Student: The target is the cell shape determination protein CcmA from Campylobacterales.

Target sequence: MGIFSNGNQSHQNTRSDSSTTIITAGTEIRGDIKLSCNLYIDGYFEGNIVSEQEINIGKEGKIKGEIVALRVIVQGLAEGSINANRVDIKPDGKVTGSVISEEFVIEAKGIFEGNSLVKRPEEDTIKNNTSKIKKEEKEKNTSDTQIDKVL

Starting minibinder: SNMSPEEIFREIERVYRILMRILDEKTKEFIRRAYAMAKRKRRSRRLLRVILYYMRQRLRKALQ

Here is the predicted structure of the unmutated complex.
Amino acid sequence: MGIFSNGNQSHQNTRSDSSTTIITAGTEIRGDIKLSCNLYIDGYFEGNIVSEQEINIGKEGKIKGEIVALRVIVQGLAEGSINANRVDIKPDGKVTGSVISEEFVIEAKGIFEGNSLVKRPEEDTIKNNTSKIKKEEKEKNTSDTQIDKVL
Amino acid sequence: SNMSPEEIFREIERVYRILMRILDEKTKEFIRRAYAMAKRKRRSRRLLRVILYYMRQRLRKALQ
């Protein structure tokens, strides 16, 4: 039985019952990944990635493409689009492209270049954005009015 | 207005059907995986909202 410190208490608060896939530096993946678990990546991924939980891009990690998760933490580089409930850009982390989230936090020395749509908790629908998109897309699509309603 | 998980899932289903009519086969496969995830996690409001906004973004891009 080892000596416990206050640092262990903070680790116990991090949902330790969740599995984490770890992609180490030097790994290169192109394609699509679906995860039911957390991802920690220090390698390179290009393509589409969806996780039911958290994606943490480590300091050596790079993701290029589309990222979908509950939370995305960027310590390295993300290029493309991020759709998440929460996005955190850590010091020296960089995101280029678009971010759609309910919460978006950029820490000091974090870099974001692009467009962001931050949704407030009280706005469950994209009614304002949908109305604007509906008008623009209506002329391009001859399908049905359901597309206008969705957009 | 506040949407329940069930209402969010119905919106996901509606957008999904449109995407399946207009996307190429390579892109459809990833959208099918996201839809399958939404079906399994129908009670997870936050995850469903993330998937819905993702699918709406894809639809907007495809119609440009």

All structures and outcomes here come from comparing computed models of the interface, not from measurement.

In the first trial, do R to V at position 40 and Y to Q at position 54 make a better binder?

Tutor: No, a far worse one is predicted. Binder R40 forms a salt bridge with target E52, while binder Y54 hydrogen-bonds to target E66 and rests against V68 and N83. Valine has no charge and glutamine no ring, so either loss could matter, but the variant cannot be placed reliably. The starting design remains the reference, our best so far.

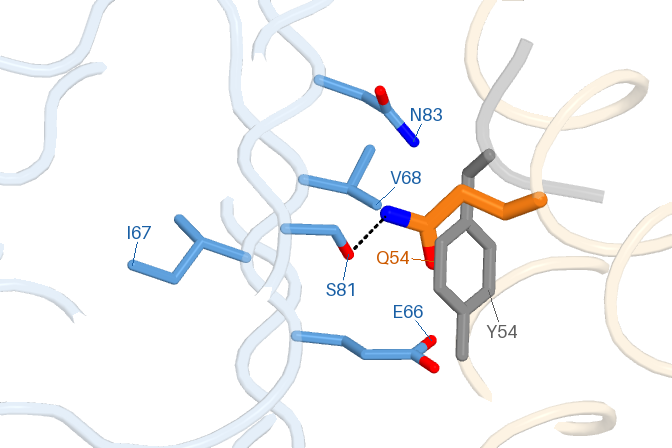
Y to Q at position 54 near target E66, V68 and N83, with the old side chain gray, the new orange and target residues blue. Only one of the repeated predictions is pictured each time, with dashes for its possible hydrogen bonds; the text counts only contacts that most of the models share.

Student: Any binding penalty or bonus from R to Y at position 40 with R to L at position 46?

Tutor: A large predicted penalty. Tyrosine cannot keep the salt bridge to target E52, and leucine replaces an arginine lying against target N85. With no trustworthy pose, the new contacts are unknown.

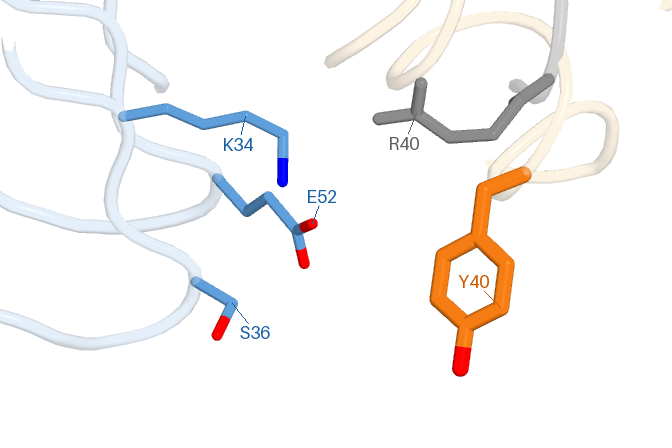
R to Y at position 40, near target K34, S36 and E52.

Student: With I to V at position 8 and Q to R at position 57, is binding tighter or looser than the reference?

Tutor: Looser, in the model. Position 8 has no steady target contact either way. Binder Q57, on helix 3, hydrogen-bonds to target N83 and S98. The longer arginine keeps its contact with target I100 but loses both bonds, a plausible cause.

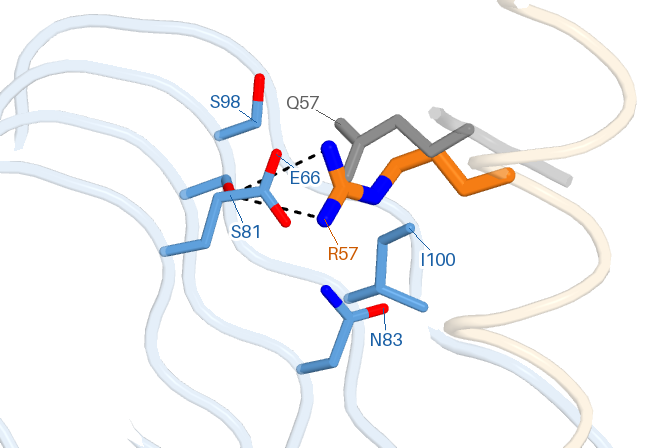
Q to R at position 57, near target N83, S98 and I100.

Student: What is the verdict on R to L at position 40 with R to V at position 56?

Tutor: Looser predicted binding. Leucine gives up the salt bridge to target E52 and finds no other partner. Binder R56 hydrogen-bonds to the backbone of target V150, whereas valine only grazes target N129. Either lost polar link could be responsible.

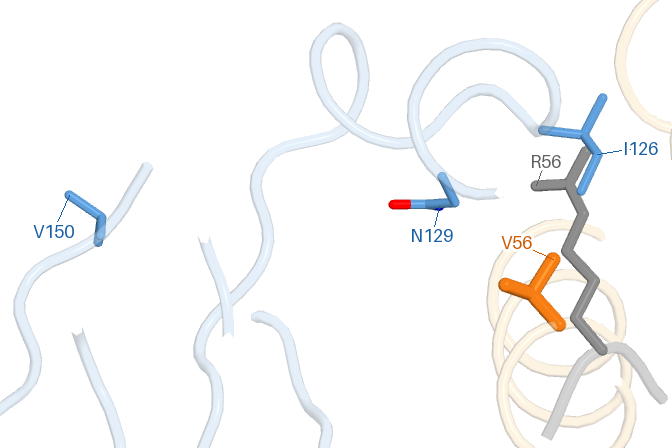
R to V at position 56, near target N129 and V150.

Student: Would K to Y at position 41 and R to K at position 56 change binding?

Tutor: Yes, it is predicted to be much weaker. Binder K41, in a loop, pairs with the negative charge of target E52, which tyrosine cannot do. Lysine at 56 stays positive but has less reach than arginine. No dependable pose emerges to show what either does.

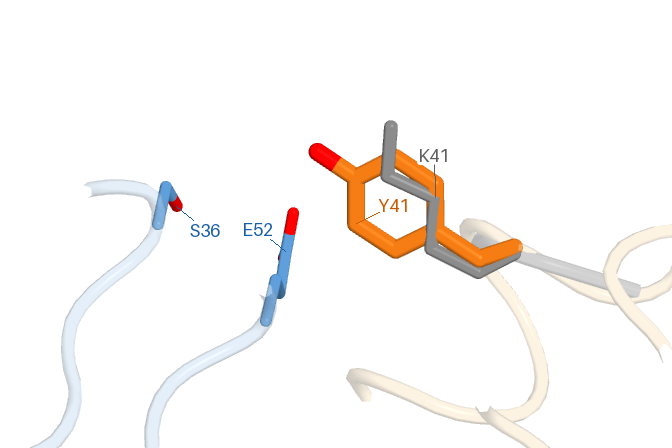
K to Y at position 41, overlaid on the earlier pose, near target S36 and E52.

Student: What would you expect from R to F at position 14 and R to N at position 49?

Tutor: Probably no change in binding. Position 14 loses only a faint touch on target V150. Position 49 trades a salt bridge with target E102 for a brush with K119, suggesting that this bridge is dispensable.

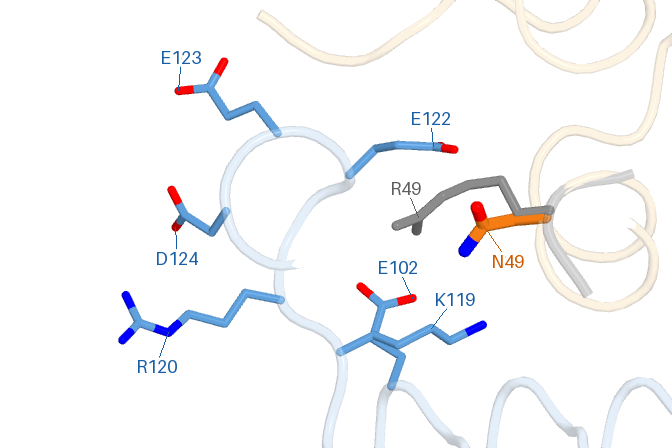
R to N at position 49, near target E102 and K119.

Student: Do R to L at position 33 and Q to M at position 57 make a better binder?

Tutor: Yes, by prediction, and this variant becomes the reference. Binder R33 has no steady partner, but leucine settles against target K34. Methionine keeps the contact with target I100 while giving up the hydrogen bonds to N83 and S98. Added nonpolar contact may explain the gain. Those bonds look optional after all, so arginine's earlier trouble at 57 may lie in its charge or shape.

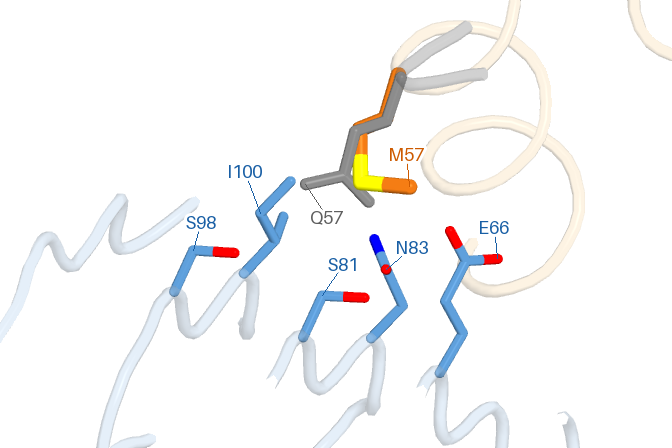
Q to M at position 57, near target N83, S98 and I100.

Student: Any penalty or bonus from F to E at position 30, K to R at position 41, L to A at position 47 and M to R at position 57?

Tutor: A heavy computed penalty. In the reference, binder F30 covers target D32, N48, I49 and V50. Binder K41 and L47 meet target E52, and binder M57 meets target I100. Charging or shrinking three hydrophobic side chains probably strips away packing, though the variant's placement is too uncertain to tell.

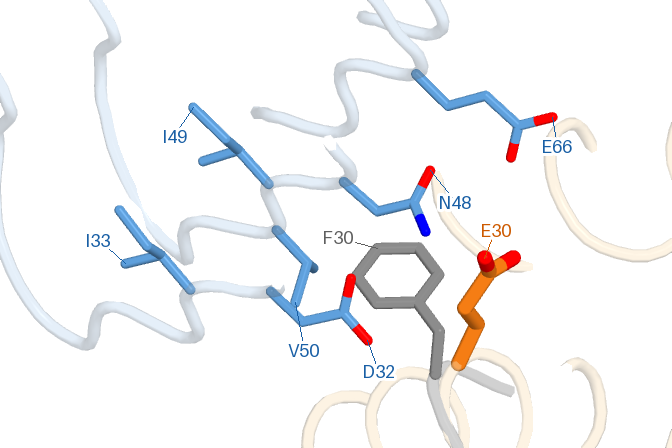
F to E at position 30, overlaid on the earlier pose, near target D32, N48, I49 and V50.

Student: Is the variant with S to M at position 1 and V to F at position 50 tighter or looser?

Tutor: Far looser, as modelled. Position 1 hardly engages the target. Binder V50 fits against target N83, A84 and N85, but phenylalanine ends up on target D32, K34, N48 and V50 in a different pose. The ring is probably too bulky for the original site.

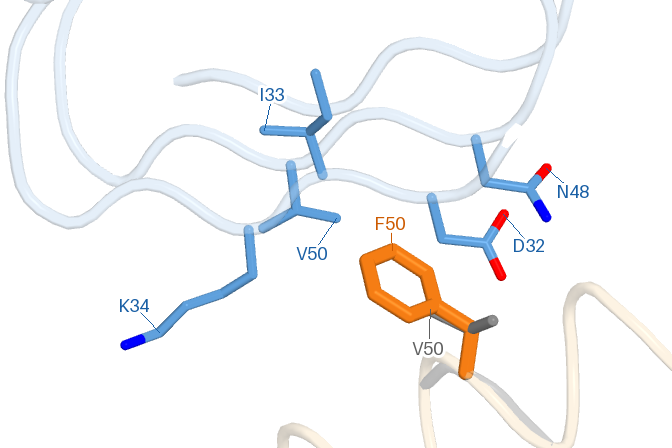
V to F at position 50, with the old binder overlaid on the new pose, near target D32, K34, N48 and V50.

Student: What is the verdict on N to F at position 2 with Y to D at position 53?

Tutor: Tighter predicted binding, and both replacements carry forward. Binder Y53 simply leans on target K119, while aspartate forms a salt bridge with it and also contacts target I100, despite the nearby negative D124. Position 2 goes from grazing target E122 to resting on P121. The charge pair is an appealing explanation, but this trial does not isolate it.

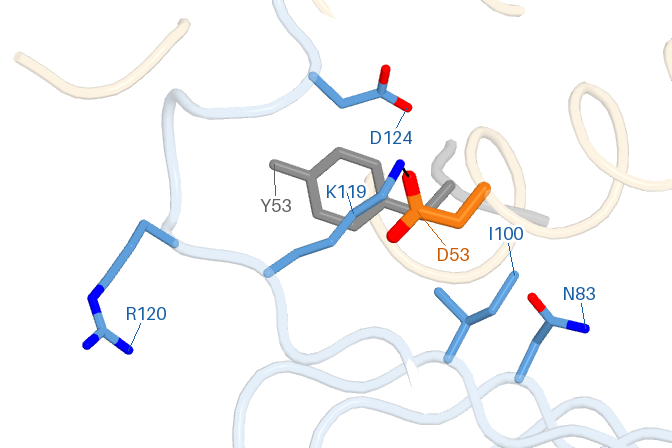
Y to D at position 53, near target I100, K119 and D124.

Student: Would binding differ with E to K at position 11, M to V at position 37, R to K at position 40 and R to K at position 58?

Tutor: Yes, it is computed to be stronger, and all four join the reference. The lysines at 40 and 58 preserve salt bridges to target E52 and E66, respectively, and position 40 no longer sits close to the positive target K34, which may ease repulsion. Valine keeps contact with target K34 and V50 while releasing S51 and E52. Position 11 has no steady contact, and binder K41 loses its salt bridge. No single replacement can take the credit.

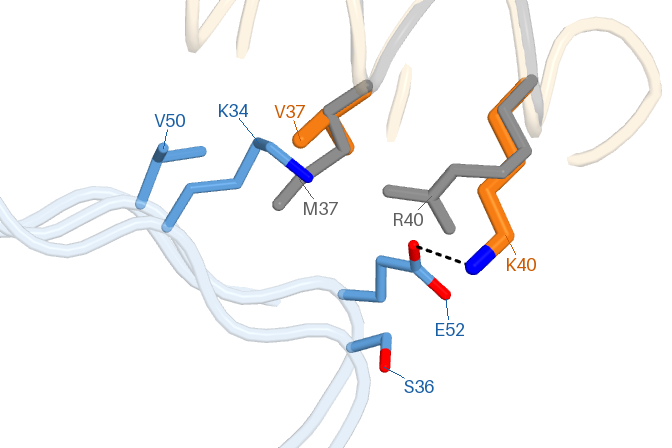
M to V at position 37 and R to K at position 40, with the old binder overlaid on the new pose, near target K34, V50 and E52.

Student: What should K to R at position 11 and R to P at position 56 do to binding?

Tutor: They are expected to weaken it greatly. Neither position does more than skim the target, but proline may distort helix 3. Consistent with that, binder M57 and K58 lose their packing against target S81 and E66.

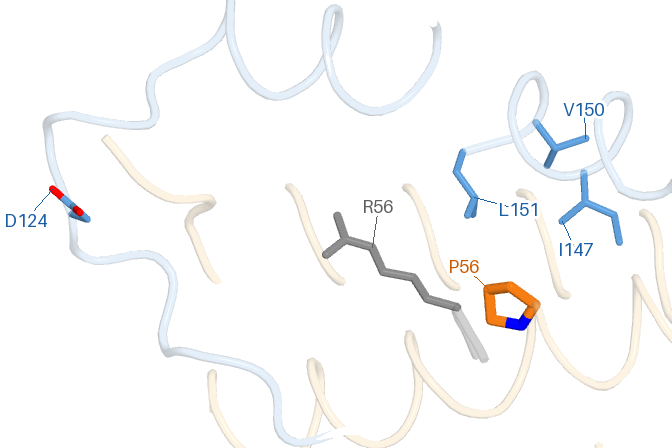
R to P at position 56, near target I147, V150 and L151.

Student: Do F to Y at position 30 and R to E at position 56 improve the binder?

Tutor: No, the prediction is far worse. Tyrosine keeps the ring's contacts and adds a hydrogen bond to the backbone of target I49, while glutamate finds no partner. The pose shifts, and helix 3 loses packing against target I100, S81 and E66. Either the added hydroxyl or the charge reversal could drive that shift.

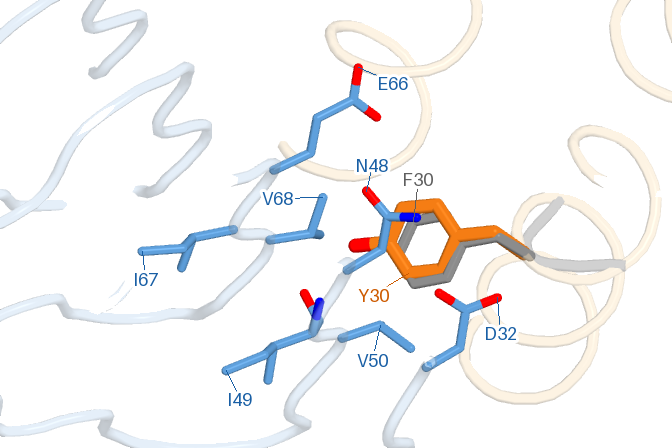
F to Y at position 30, with the old binder overlaid on the new pose, near target D32, N48, I49 and V50.

Student: Any penalty or bonus from Y to N at position 54 with L to M at position 59?

Tutor: A predicted penalty. Asparagine still touches target V68 and gains a hydrogen bond to N83, but loses tyrosine's bond and packing with target E66. Position 59 has no steady contact either way, so the shorter reach at 54 is the likelier cause.

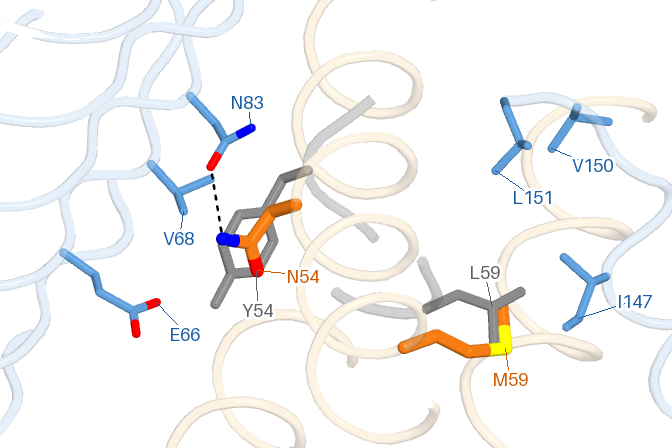
Y to N at position 54 and L to M at position 59, with target E66, V68, N83 and L151.

Student: Is binding tighter or looser with I to V at position 18 and R to K at position 49?

Tutor: Neither; modelled affinity roughly matches the reference. Both replacements conserve the chemistry: valine still meets target I147, and lysine still puts a positive charge near target K119.

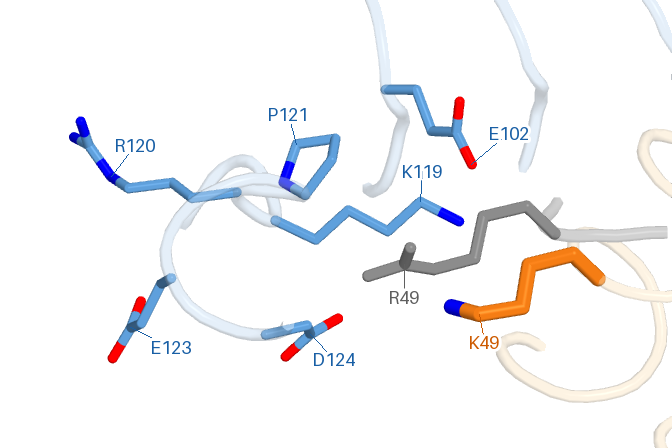
R to K at position 49, near target E102 and K119.

Student: What is the verdict on S to K at position 1 with L to S at position 33?

Tutor: About the same predicted binding. Position 1 stays peripheral, and serine only brushes target K34 and V50. Leucine's packing thus seems to matter little, hinting that binder M57 contributes more to their shared gain.

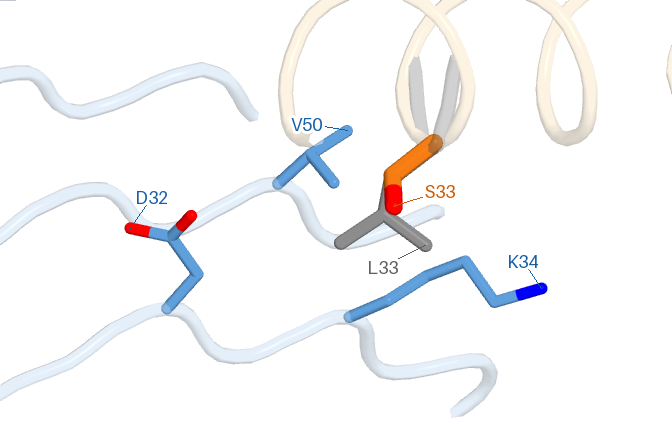
L to S at position 33, near target K34 and V50.

Student: Would F to R at position 2 and L to N at position 33 alter binding?

Tutor: No, the computed result is essentially unchanged. Asparagine keeps the contact with target K34. Arginine scarcely reaches target P121 and E122, where phenylalanine rests, which suggests that binder D53 matters more than F2.

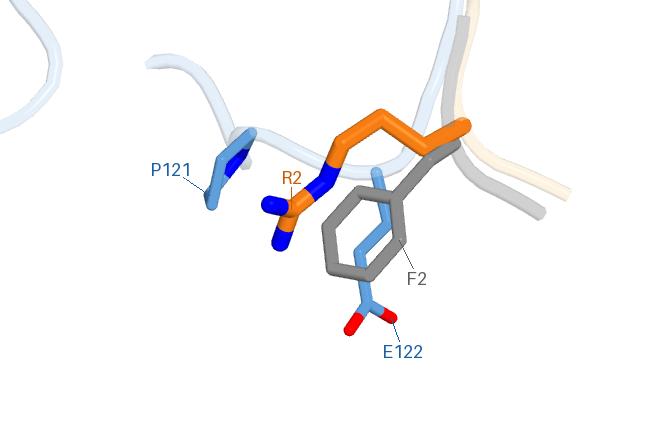
F to R at position 2, near target P121 and E122.

Student: What do you expect from F to V at position 30, K to F at position 40, R to N at position 56 and Q to E at position 64?

Tutor: Much weaker binding is expected. Of the target residues under the ring at 30, valine reaches only N48. Phenylalanine at 40 forfeits the salt bridge to target E52, the new residues at 56 and 64 make no steady contact, and the pose shifts. Several losses probably add up.

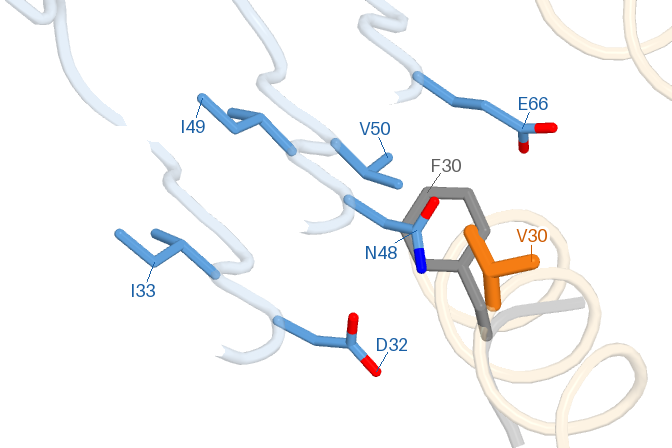
F to V at position 30, near target D32, N48, I49 and V50.

Student: Do P to N at position 5, R to Q at position 45, D to A at position 53 and Y to A at position 54 make a better binder?

Tutor: No, a worse one in the model. Positions 5 and 45 have little or no target contact. The alanines remove the salt bridge to target K119 and the hydrogen bond to target E66, and the pose shifts, plausibly because helix 3 is less well anchored.

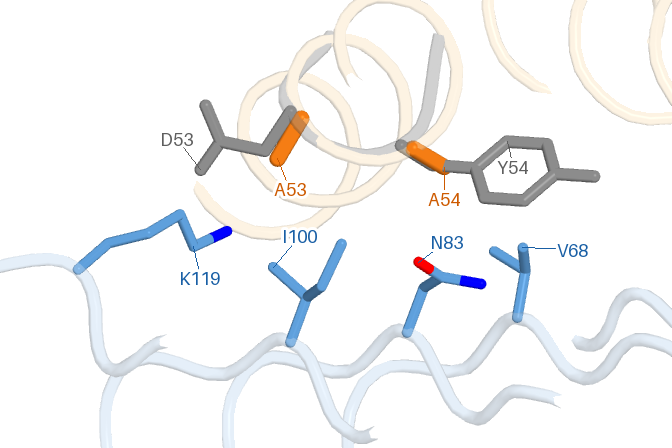
D to A at position 53 and Y to A at position 54, with the old binder overlaid on the new pose, near target V68, N83, I100 and K119.

Student: Which design is best overall?

Tutor: The reference from the eleventh trial, predicted to bind far better than the start. It carries forward F2, K11, L33, V37, K40, D53, M57 and K58.

Final sequence: SFMSPEEIFRKIERVYRILMRILDEKTKEFIRLAYAVAKKKRRSRRLLRVILDYMRMKLRKALQ

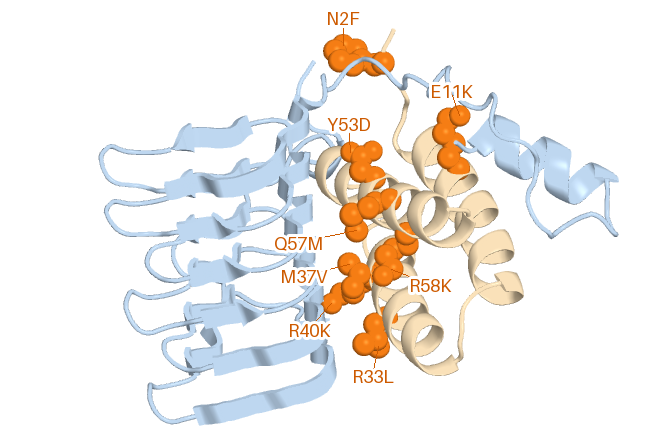
The whole final complex, with the target pale blue, the binder pale orange and side chains that differ from the start as orange spheres.

Student: What does this target want from a binder?

Tutor: On helix 2, the predictions favor phenylalanine at 30 over target D32 and N48 through V50, valine at 37 against target K34 and V50, and a positive residue at 40 facing target E52. On helix 3, they favor compact valine at 50 against target N83 through N85, aspartate at 53 for target K119, methionine at 57 by target S81, and tyrosine at 54 and lysine at 58 for target E66. Binder positions 1, 2, 33 and 49 appear tolerant.

The predictions disfavor bulk at 50, uncharged residues at 40 or 41, shorter side chains at 54, arginine at 57 and proline within helix 3. Every variant replacing binder F30 or R56 also fares worse, although the sparse contacts of R56 do not explain why. Since the replacements come in groups, each of these preferences remains an inference.